Q: A tryptophan sits in a loop of the binding site, offering a broad ring to lean on and an NH for hydrogen bonding. The target is a leucine-rich repeat domain-containing protein from Eubacteriales.

Its sequence is: MRKIICIQISILLLFCGCTQKETTKQDFEYYKTSGYNYTLKDGKAVLIEKTVNKDDVIVILPDEIDGYPVIGIGRYHYTFIYGETTRGMFENNESIKTVVLPSKLKMIDSQVFNWSSIQCIEFPNTLCNVEQFALSSCAYLTDVKFGEGLKTISMGMFSHCTALGEISLPKSIEKIASYAFEGCESLEKIVIYNNCVEIDDTAFEGCDKLTIYGIKGSYAEQYANEHNIPFMEIKE

The starting minibinder, 74 residues long, is: MTKEEVEELREAFKEAFEAAYDLVSFQVMKILAENPGSEEIMEALFQLQRDFNKADFNLRKAATAFLDELEEAA

Here is the predicted structure of the unmutated complex.
């Protein structure tokens, strides 16, 4: 395996985690394989780039790579006229319709599916961290199934998912962050099973067809009333 | 314009939008590197990213509509 190092990506990853205030310039280390490039931390892999079969419609991500469990999907280096930046693993991918995520996946990095053609996705129960704009501008996305590990619908996570008509959030979801469903212009129904979900004022900006389905007396009902969004009671 | 010329223009717009997005990402990474640990700067950059994503979406949508009109006329 060859290590390739980028200082800029390491600094960004540190800030996204918010675990340290100090950063140093560090080379970005990753490993090349015949199918995927990945980064390694504490014996666990984050896939960053699919290097073959870029027009695959159905992508089945491996549970392990080089004997390491895959716990993340990340971003790869991209060189352009002003220098080096990063792109999400499936960002701007116009071929993908579905992905089978690793069974032990814990995190999806920012913008990983931004502007992708993905139509459906199922999150495993192990997934607990989805970074900002991860599925933004997925104009063909219609089917999202959550696992039980995710607690937050992050900032802009489904921003401009213009074909999304319905979504159900499991009880584990405690927060819907700013712009989470901004511009979901076809969204008619969101089901919220958590009684105490915190919902940002901007979470449904541009969702003019939305009805919130939730539990009577819940924070979701209070939010719907305060924002003049139709509310329908569901059974627990 | 011919349909072939419209398709070349469509690819040129796509490349321009992707390059603009990469430039914004590059500047965001640069600002983060120069201001480690600043919560105020991080929050401002997240808001900038949201505003840019909204503008980018609207521009790509408008360009697609324009190019579709050109192709129909070809």
């Amino acid at each position: 395996m060859r290590k390739i190092i980028c200082i800029q990506i390491s600094i960004l990853l540190l800030f996204c985690g918010c675990t340290q205030k100090e950063t140093t310039k560090q080379d970005f280390e990753y490993y090349k394989t015949s199918g995927y490039n990945y980064t390694l931390k504490d014996g666990k892999a984050v896939l960053i780039e699919k290097t073959v079969n870029k027009d695959d419609v159905i992508v089945i991500l491996p549970d392990e790579i080089d004997g390491y469990p895959v716990i993340g999907i990340g971003r790869y280096h991209y060189t352009f006229i002003y220098g080096e930046t990063t792109r999400g693993m499936f960002e701007n991918n116009e071929s993908i319709k579905t992905v089978v995520l690793p069974s032990k996946l814990k995190m999806i990095d920012s913008q990983v599916f931004n502007w992708s053609s993905i139509q459906c996705i199922e999150f495993p129960n192990t997934l607990c961290n989805v970074e900002q704009f991860a599925l933004s501008s997925c104009a063909y996305l219609t089917d999202v199934k959550f696992g039980e590990g995710l607690k937050t619908i992050s900032m802009g996570m489904f921003s401009h998912c213009t074909a999304l008509g319905e979504i159900s959030l499991p009880k584990s979801i405690e927060k819907i962050a700013s712009y989470a469903f901004e511009g979901c212009e076809s969204l008619e129904k969101i089901v919220i099973y958590n009684n105490c979900v915190e919902i940002d004022d901007t979470a449904f900006e541009g969702c003019d067809k939305l009805t919130i389905y939730g539990i009577k007396g819940s924070y979701a009902e209070q939010y719907a009333n305060e924002h003049n969004i139709p509310f329908m009671e569901i059974k627990e | 314009m011919t349909k072939e010329e419209v398709e070349e223009l469509r690819e040129a717009f796509k490349e321009a939008f992707e390059a603009a997005y990469d430039l914004v990402s590059f500047q965001v990474m640069k600002i983060l590197a120069e201001n480690p640990g600043s919560e105020e700067i991080m929050e401002a950059l997240f808001q900038l990213q949201r505003d840019f994503n909204k503008a980018d979406f609207n521009l790509r949508k408008a360009a697609t509509a324009f190019l579709d009109e050109l192709e129909e006329a070809a």

How do they meet?

A: Every structure and binding effect here, however plausible, is computed rather than measured. The binder's first helix lies along target Y78, F80, Y82 and T85. Its second covers target F133, M155, Y179 and that tryptophan, W115. Each design is compared with the baseline, meaning the best one so far.

Q: What does Q47V+R60S do? On the second helix, Q47 grazes target M155 and Y179, while R60 rests on target W115.

A: It scores below the baseline. No reliable pose emerges, so the new contacts are unknown. Serine may be too short to cover the tryptophan, though the valine could also be responsible.

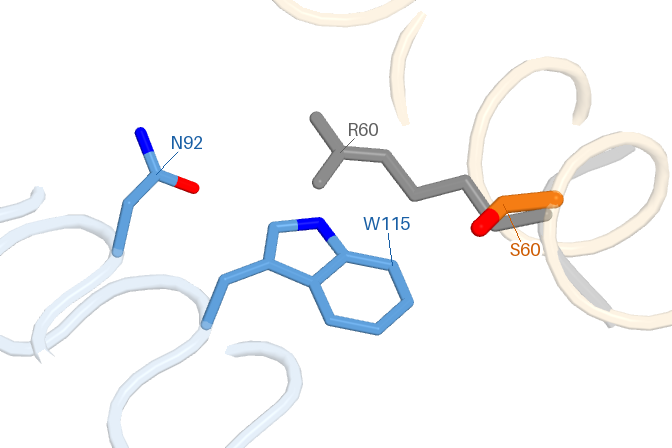
R60S is laid onto the earlier pose near target N92 and W115, with the old side chain gray, the new one orange and target residues blue. Each close-up shows one of several predicted models, with close polar atoms joined by dashes; the text follows the consensus of the predictions, so the two can differ.

Q: And N35D+P36D+N53D? In the binder's loop, N35 has no steady partner and P36 touches target F15. On the second helix, N53 meets target F133.

A: This also scores below, with an uncertain placement. Putting carboxylates beside aromatic rings may cost them water and offer little in return.

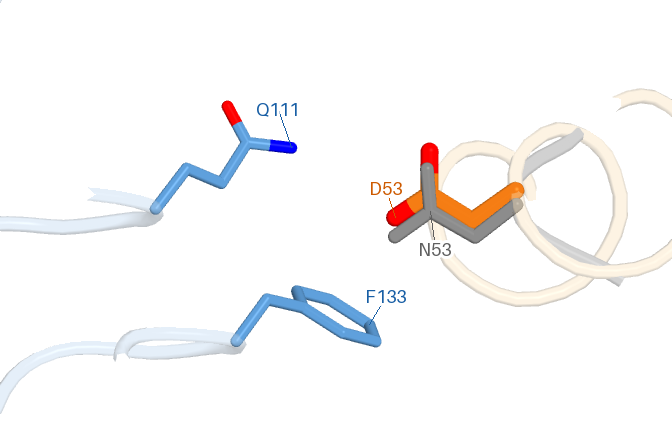
N53D is overlaid on the earlier pose beside target Q111 and F133.

Q: What about A33F+F46V+R50N? Binder A33 touches target I11, and F46 meets target Q132 and M155. R50 lies against target F133 and Y179, forming salt bridges to E182 and E205.

A: The design scores below the baseline and cannot be placed with confidence. Shortening two neighbors on the second helix plausibly removes packing and charge pairing, but no mutation is isolated.

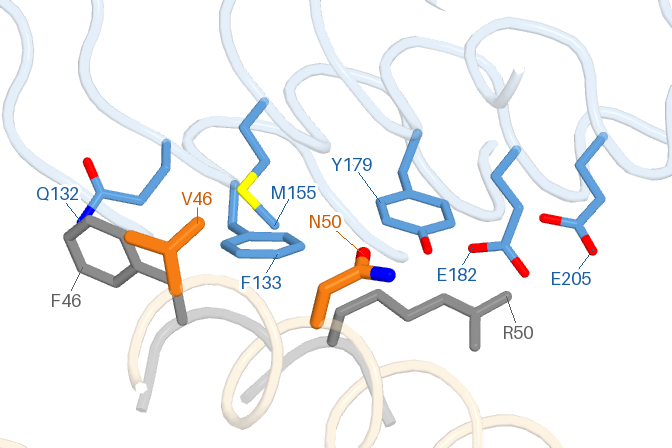
R50N and F46V appear with target Q132, F133, M155, Y179, E182 and E205.

Q: D22E+F57L involves both helices. D22 sits against target Y78 and T85 and pairs with R87, while F57 contacts target W115, H160 and T162. How does it fare?

A: It scores below, without a dependable pose. Both mutations conserve general character, so the aspartate's reach or the ring's flat shape may matter.

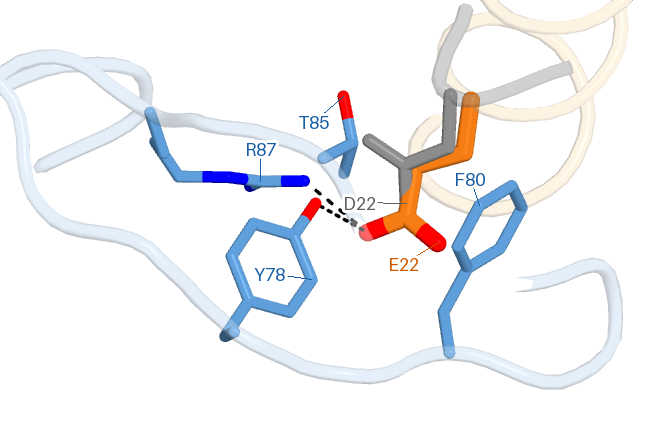
D22E is shown among target Y78, F80, T85 and R87.

Q: Take E18S+D22W+K54Y. Besides that same D22, it changes E18, which touches target N92, and K54, which pairs with target E182.

A: That scores below the starting design, still the baseline. Its geometry is unresolved, but tryptophan may fit poorly where a small acid meets target R87.

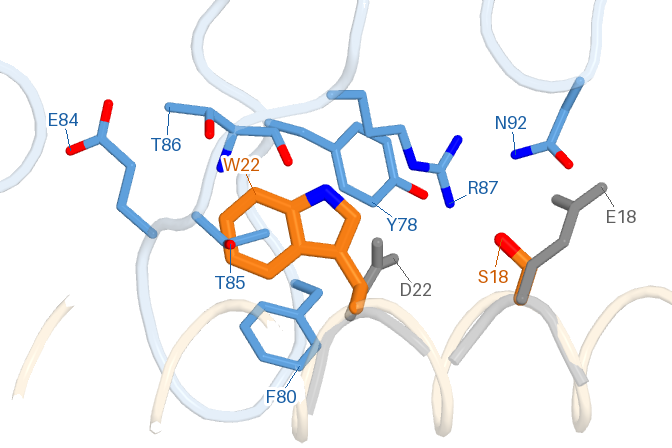
D22W and E18S are laid onto the earlier pose near target Y78, F80, T85, R87 and N92.

Q: What happens with R50H alone, replacing the arginine that lies on target F133 and Y179 and bridges to E182 and E205?

A: It scores far above the baseline and takes its place. H50 nestles against target Y179 and E182 and hydrogen bonds to the latter. The binder shifts: A19 reaches target F80, the D22 backbone bonds to target T85, and F26 leaves target F80 and Y82. A compact polar ring probably seats the helices more comfortably, even though D22 now approaches the like-charged target E91.

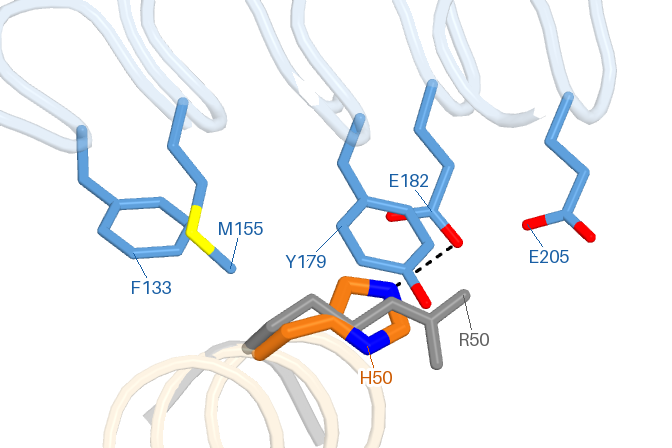
R50H is shown with target F133, M155, Y179, E182 and E205.

Q: In this baseline, binder Q47 hydrogen bonds to target Y179. What does Q47M do?

A: It scores below. Methionine touches the tyrosine but gives up the hydrogen bond, and binder D22 loses its bonds to target Y78 and T85. In this setting those losses may outweigh a new salt bridge from binder K61 to target E185.

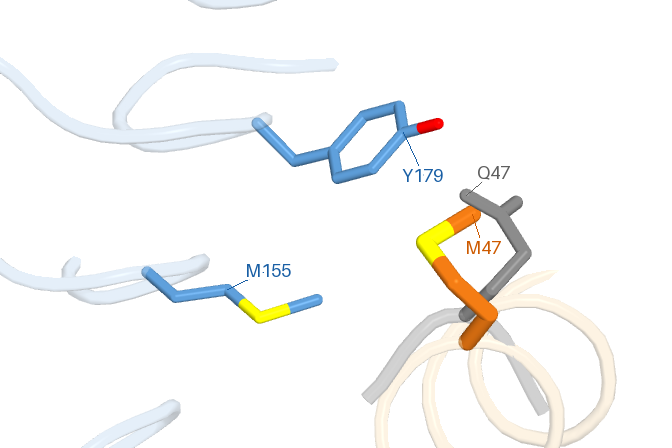
Q47M appears beside target M155 and Y179.

Q: How about Y21Q+K54E? On the first helix, Y21 hydrogen bonds to target Q111 and N114. On the second, K54 pairs with target E182.

A: The pair scores above the baseline, and both mutations carry forward. Q21 only brushes the target, while E54 bonds to target H160 despite sitting near the negative E182. The pose moves, and binder D22 gains a backbone-to-backbone bond with target T86. A smaller residue at 21 may let the first helix settle, but neither mutation can claim the credit alone.

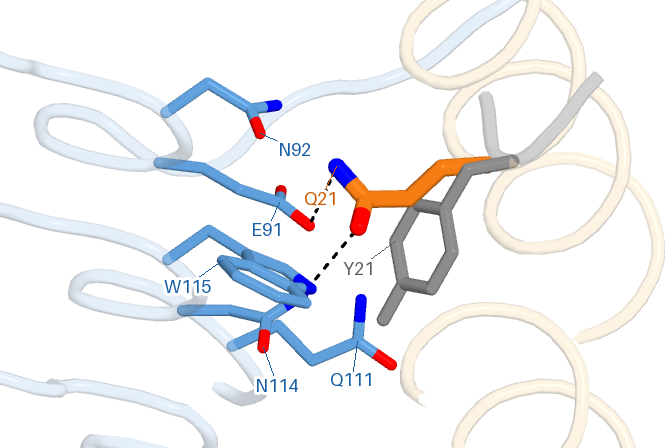
Y21Q is shown near target E91, N92, Q111, N114 and W115, with the old binder laid onto the new pose.

Q: Binder K61, on the second helix, has no steady contact. Does K61R change anything?

A: It scores about level, so the lysine stays. Arginine forms a salt bridge with target E185 in a shifted pose, but water may compete well enough to cancel the benefit.

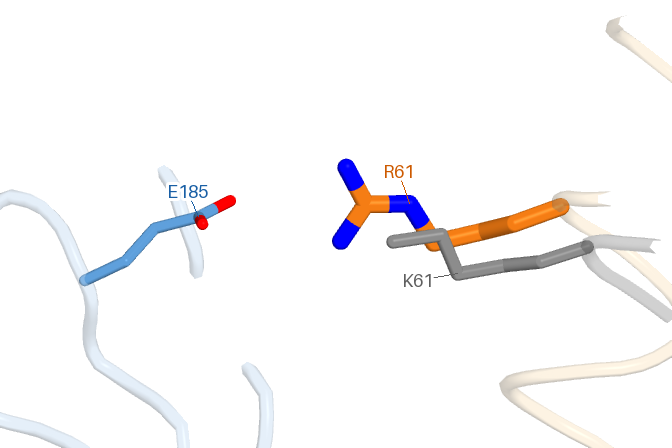
K61R is drawn with target E185.

Q: And Q47E, at the glutamine bonded to target Y179?

A: Again the design is about even with the baseline, and it is not kept. Glutamate preserves the hydrogen bond and rests against the ring, suggesting that either an amide or an acid can serve there.

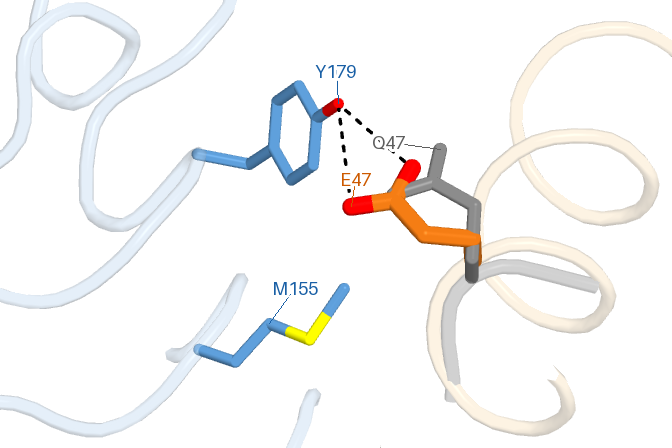
Q47E sits beside target M155 and Y179.

Q: What of F26Y+F57D? Binder F26 now lies along target E84, T85 and T86, and F57 against target W115 and H160.

A: This one scores far below, with no trustworthy pose. Trading a phenyl ring for a short acid beside the tryptophan is a likely cost, although the added hydroxyl at 26 cannot be cleared.

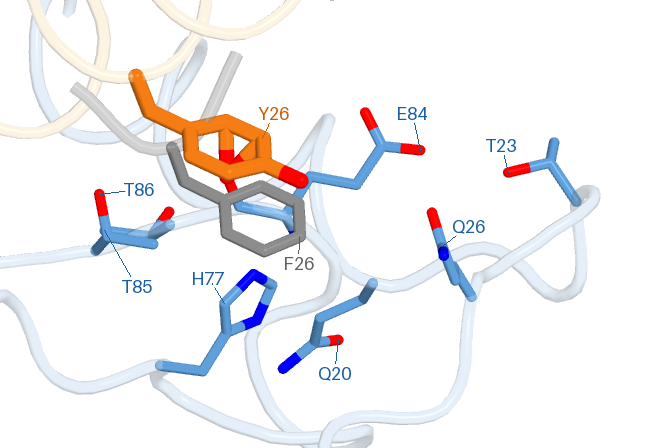
F26Y is shown with nearby target residues, including H77, E84, T85 and T86.

Q: Consider A19E+F46Y+R60K. A19 touches target F80, F46 meets target Q132 and M155, and R60 covers target W115 while bonding to N92.

A: It scores far below the baseline, and its placement is unclear. Glutamate may crowd target F80 with a charge, and lysine lacks arginine's flat group for lying on a ring. The tyrosine's share is unknown.

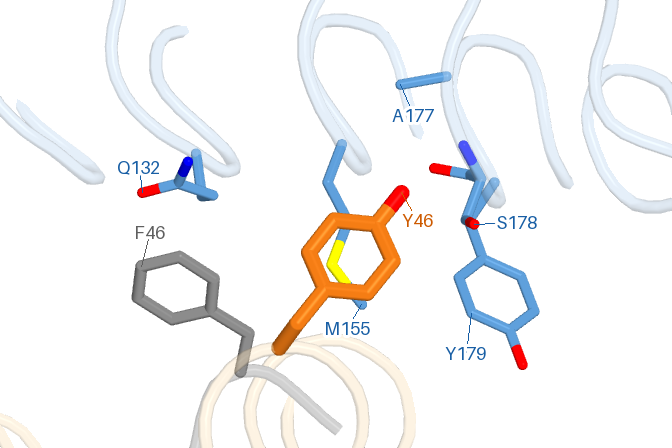
F46Y is overlaid on the earlier pose near target Q132, M155, A177, S178 and Y179.

Q: Binder N53 now makes only glancing contact with target Q111 and F133. What does N53Y give?

A: A design that scores below the baseline. Tyrosine presses against both residues and hydrogen bonds to target Q111, so the contacts do not explain the drop.

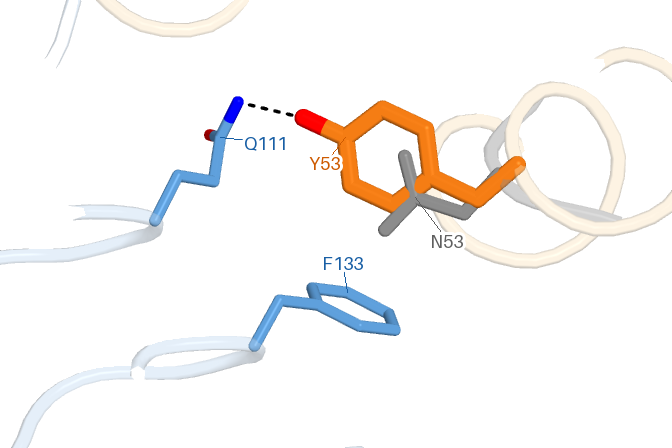
N53Y appears with target Q111 and F133.

Q: How does Q27I+H50N+L59V compare? Q27 touches target L14, and L59 has no steady partner. H50 contacts target F133, Y179 and E182, bonding to the glutamate.

A: It scores far below. N50 keeps the hydrogen bond but no longer packs against target E182, and neither I27 nor V59 holds a contact. The binder shifts, and its D22 loses bonds to target Y78 and T86. Histidine's ring may help set the pose, though the other mutations could disturb the helices themselves.

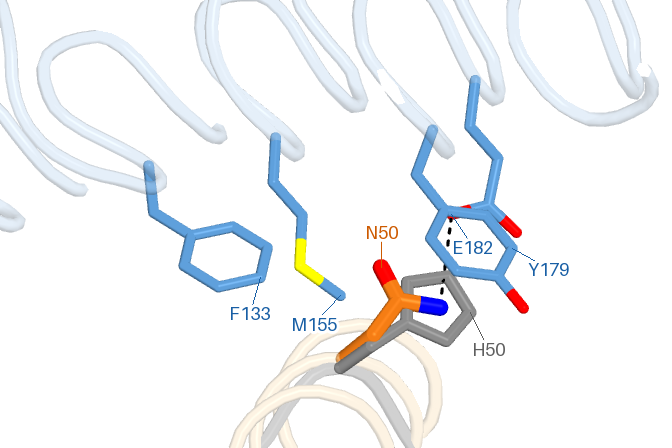
H50N is shown with target F133, M155, Y179 and E182, with the old binder laid onto the new pose.

Q: And S25Y+Q27Y+F46A? S25 hydrogen bonds to target Q111, Q27 touches target L14, and F46 lies on target Q132 and M155.

A: The result is roughly a tie, so the baseline stands. Y25 bonds to target R75 and S110, Y27 has no steady partner, and A46 still touches target M155. Gains and losses in the shifted pose may cancel.

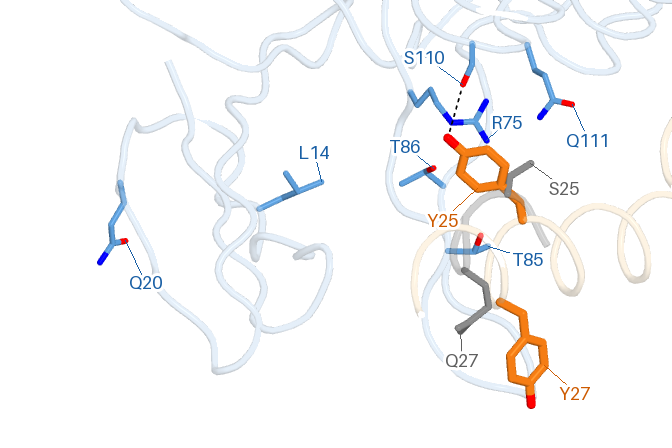
S25Y and Q27Y appear with target residues including L14, R75, S110 and Q111.

Q: What about M29Q+F46A+E54K? M29, on the first helix, rests on target H77 and T86. F46 meets target Q132 and M155, and E54 bonds to target H160 close to E182.

A: This scores above and becomes the baseline. Q29 hydrogen bonds to target T86, A46 retains target M155, and K54 restores the salt bridge to target E182. As the pose adjusts, binder K14 pairs with target E94 and binder Q21 bonds to target N92. Better polar matching is a reasonable explanation, but the contributions are not separated.

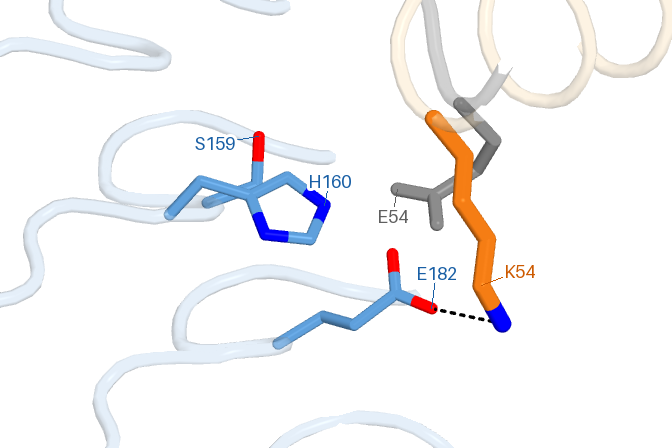
E54K is drawn beside target S159, H160 and E182.

Q: Binder Q47 still bonds to target Y179. How does Q47M behave on this baseline?

A: It scores about the same, and glutamine stays. Methionine again replaces the bond with packing against the tyrosine, and the pose shifts. Since the same mutation scores below an earlier baseline, its cost seems to depend on the surrounding interface.

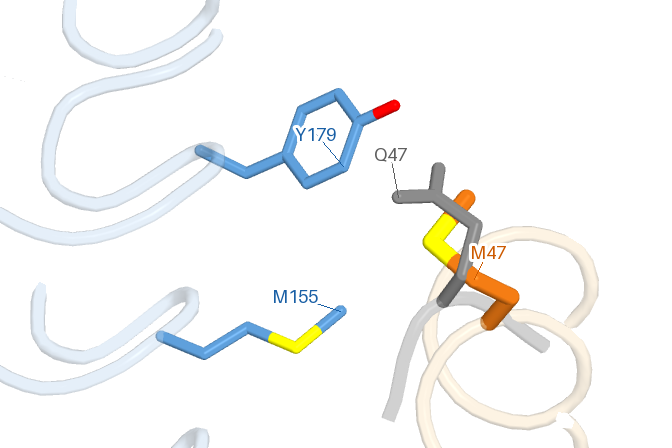
Q47M is shown next to target M155 and Y179.

Q: Which design comes out best overall?

A: The one carrying Y21Q+M29Q+F46A+R50H, with position 54 back at lysine. It scores far above the start, and its predicted interface is confident.

Its sequence is: MTKEEVEELREAFKEAFEAAQDLVSFQVQKILAENPGSEEIMEALAQLQHDFNKADFNLRKAATAFLDELEEAA

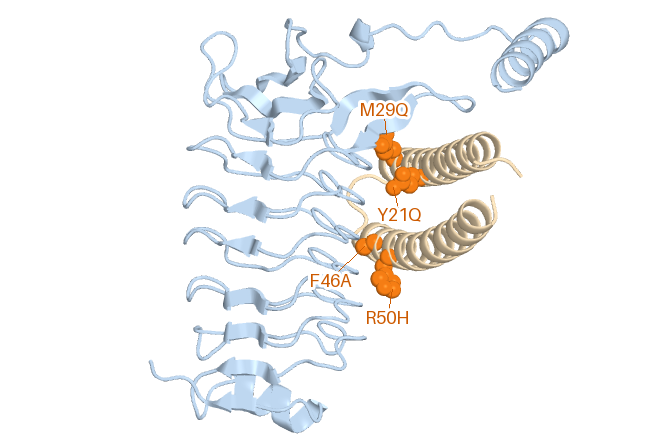
The whole complex shows the target in pale blue and the binder in pale orange, with side chains that differ from the start as orange spheres.

Q: So what does this target want from a binder?

A: The predictions most clearly favor histidine at binder position 50, packed against target F133 and Y179 and bonded to E182. Further along that helix, they favor flat groups around target W115, supplied by binder F57 and R60, with D56 adding a hydrogen bond. On the first helix, they favor a short acid at 22 facing target R87, while binder L23 and F26 cover the target's F80 and Y82 patch. The evidence for 22, 26, 57 and 60 comes from combined mutations, and 23 and 56 are never varied.

The favored design also has glutamines at 21, 29 and 47, bonding to target N92, T86 and Y179 respectively. Alanine suffices at 46. Lysine at 54 complements target E182, though both charges appear there in designs that score above their baselines.

The predictions discourage tyrosine at 53 and, less directly, enlarging 22, shrinking 57 or 60, or placing new acids at 19, 53 or 57 against the target's rings. An added salt bridge or hydrogen bond does not by itself ensure stronger predicted binding.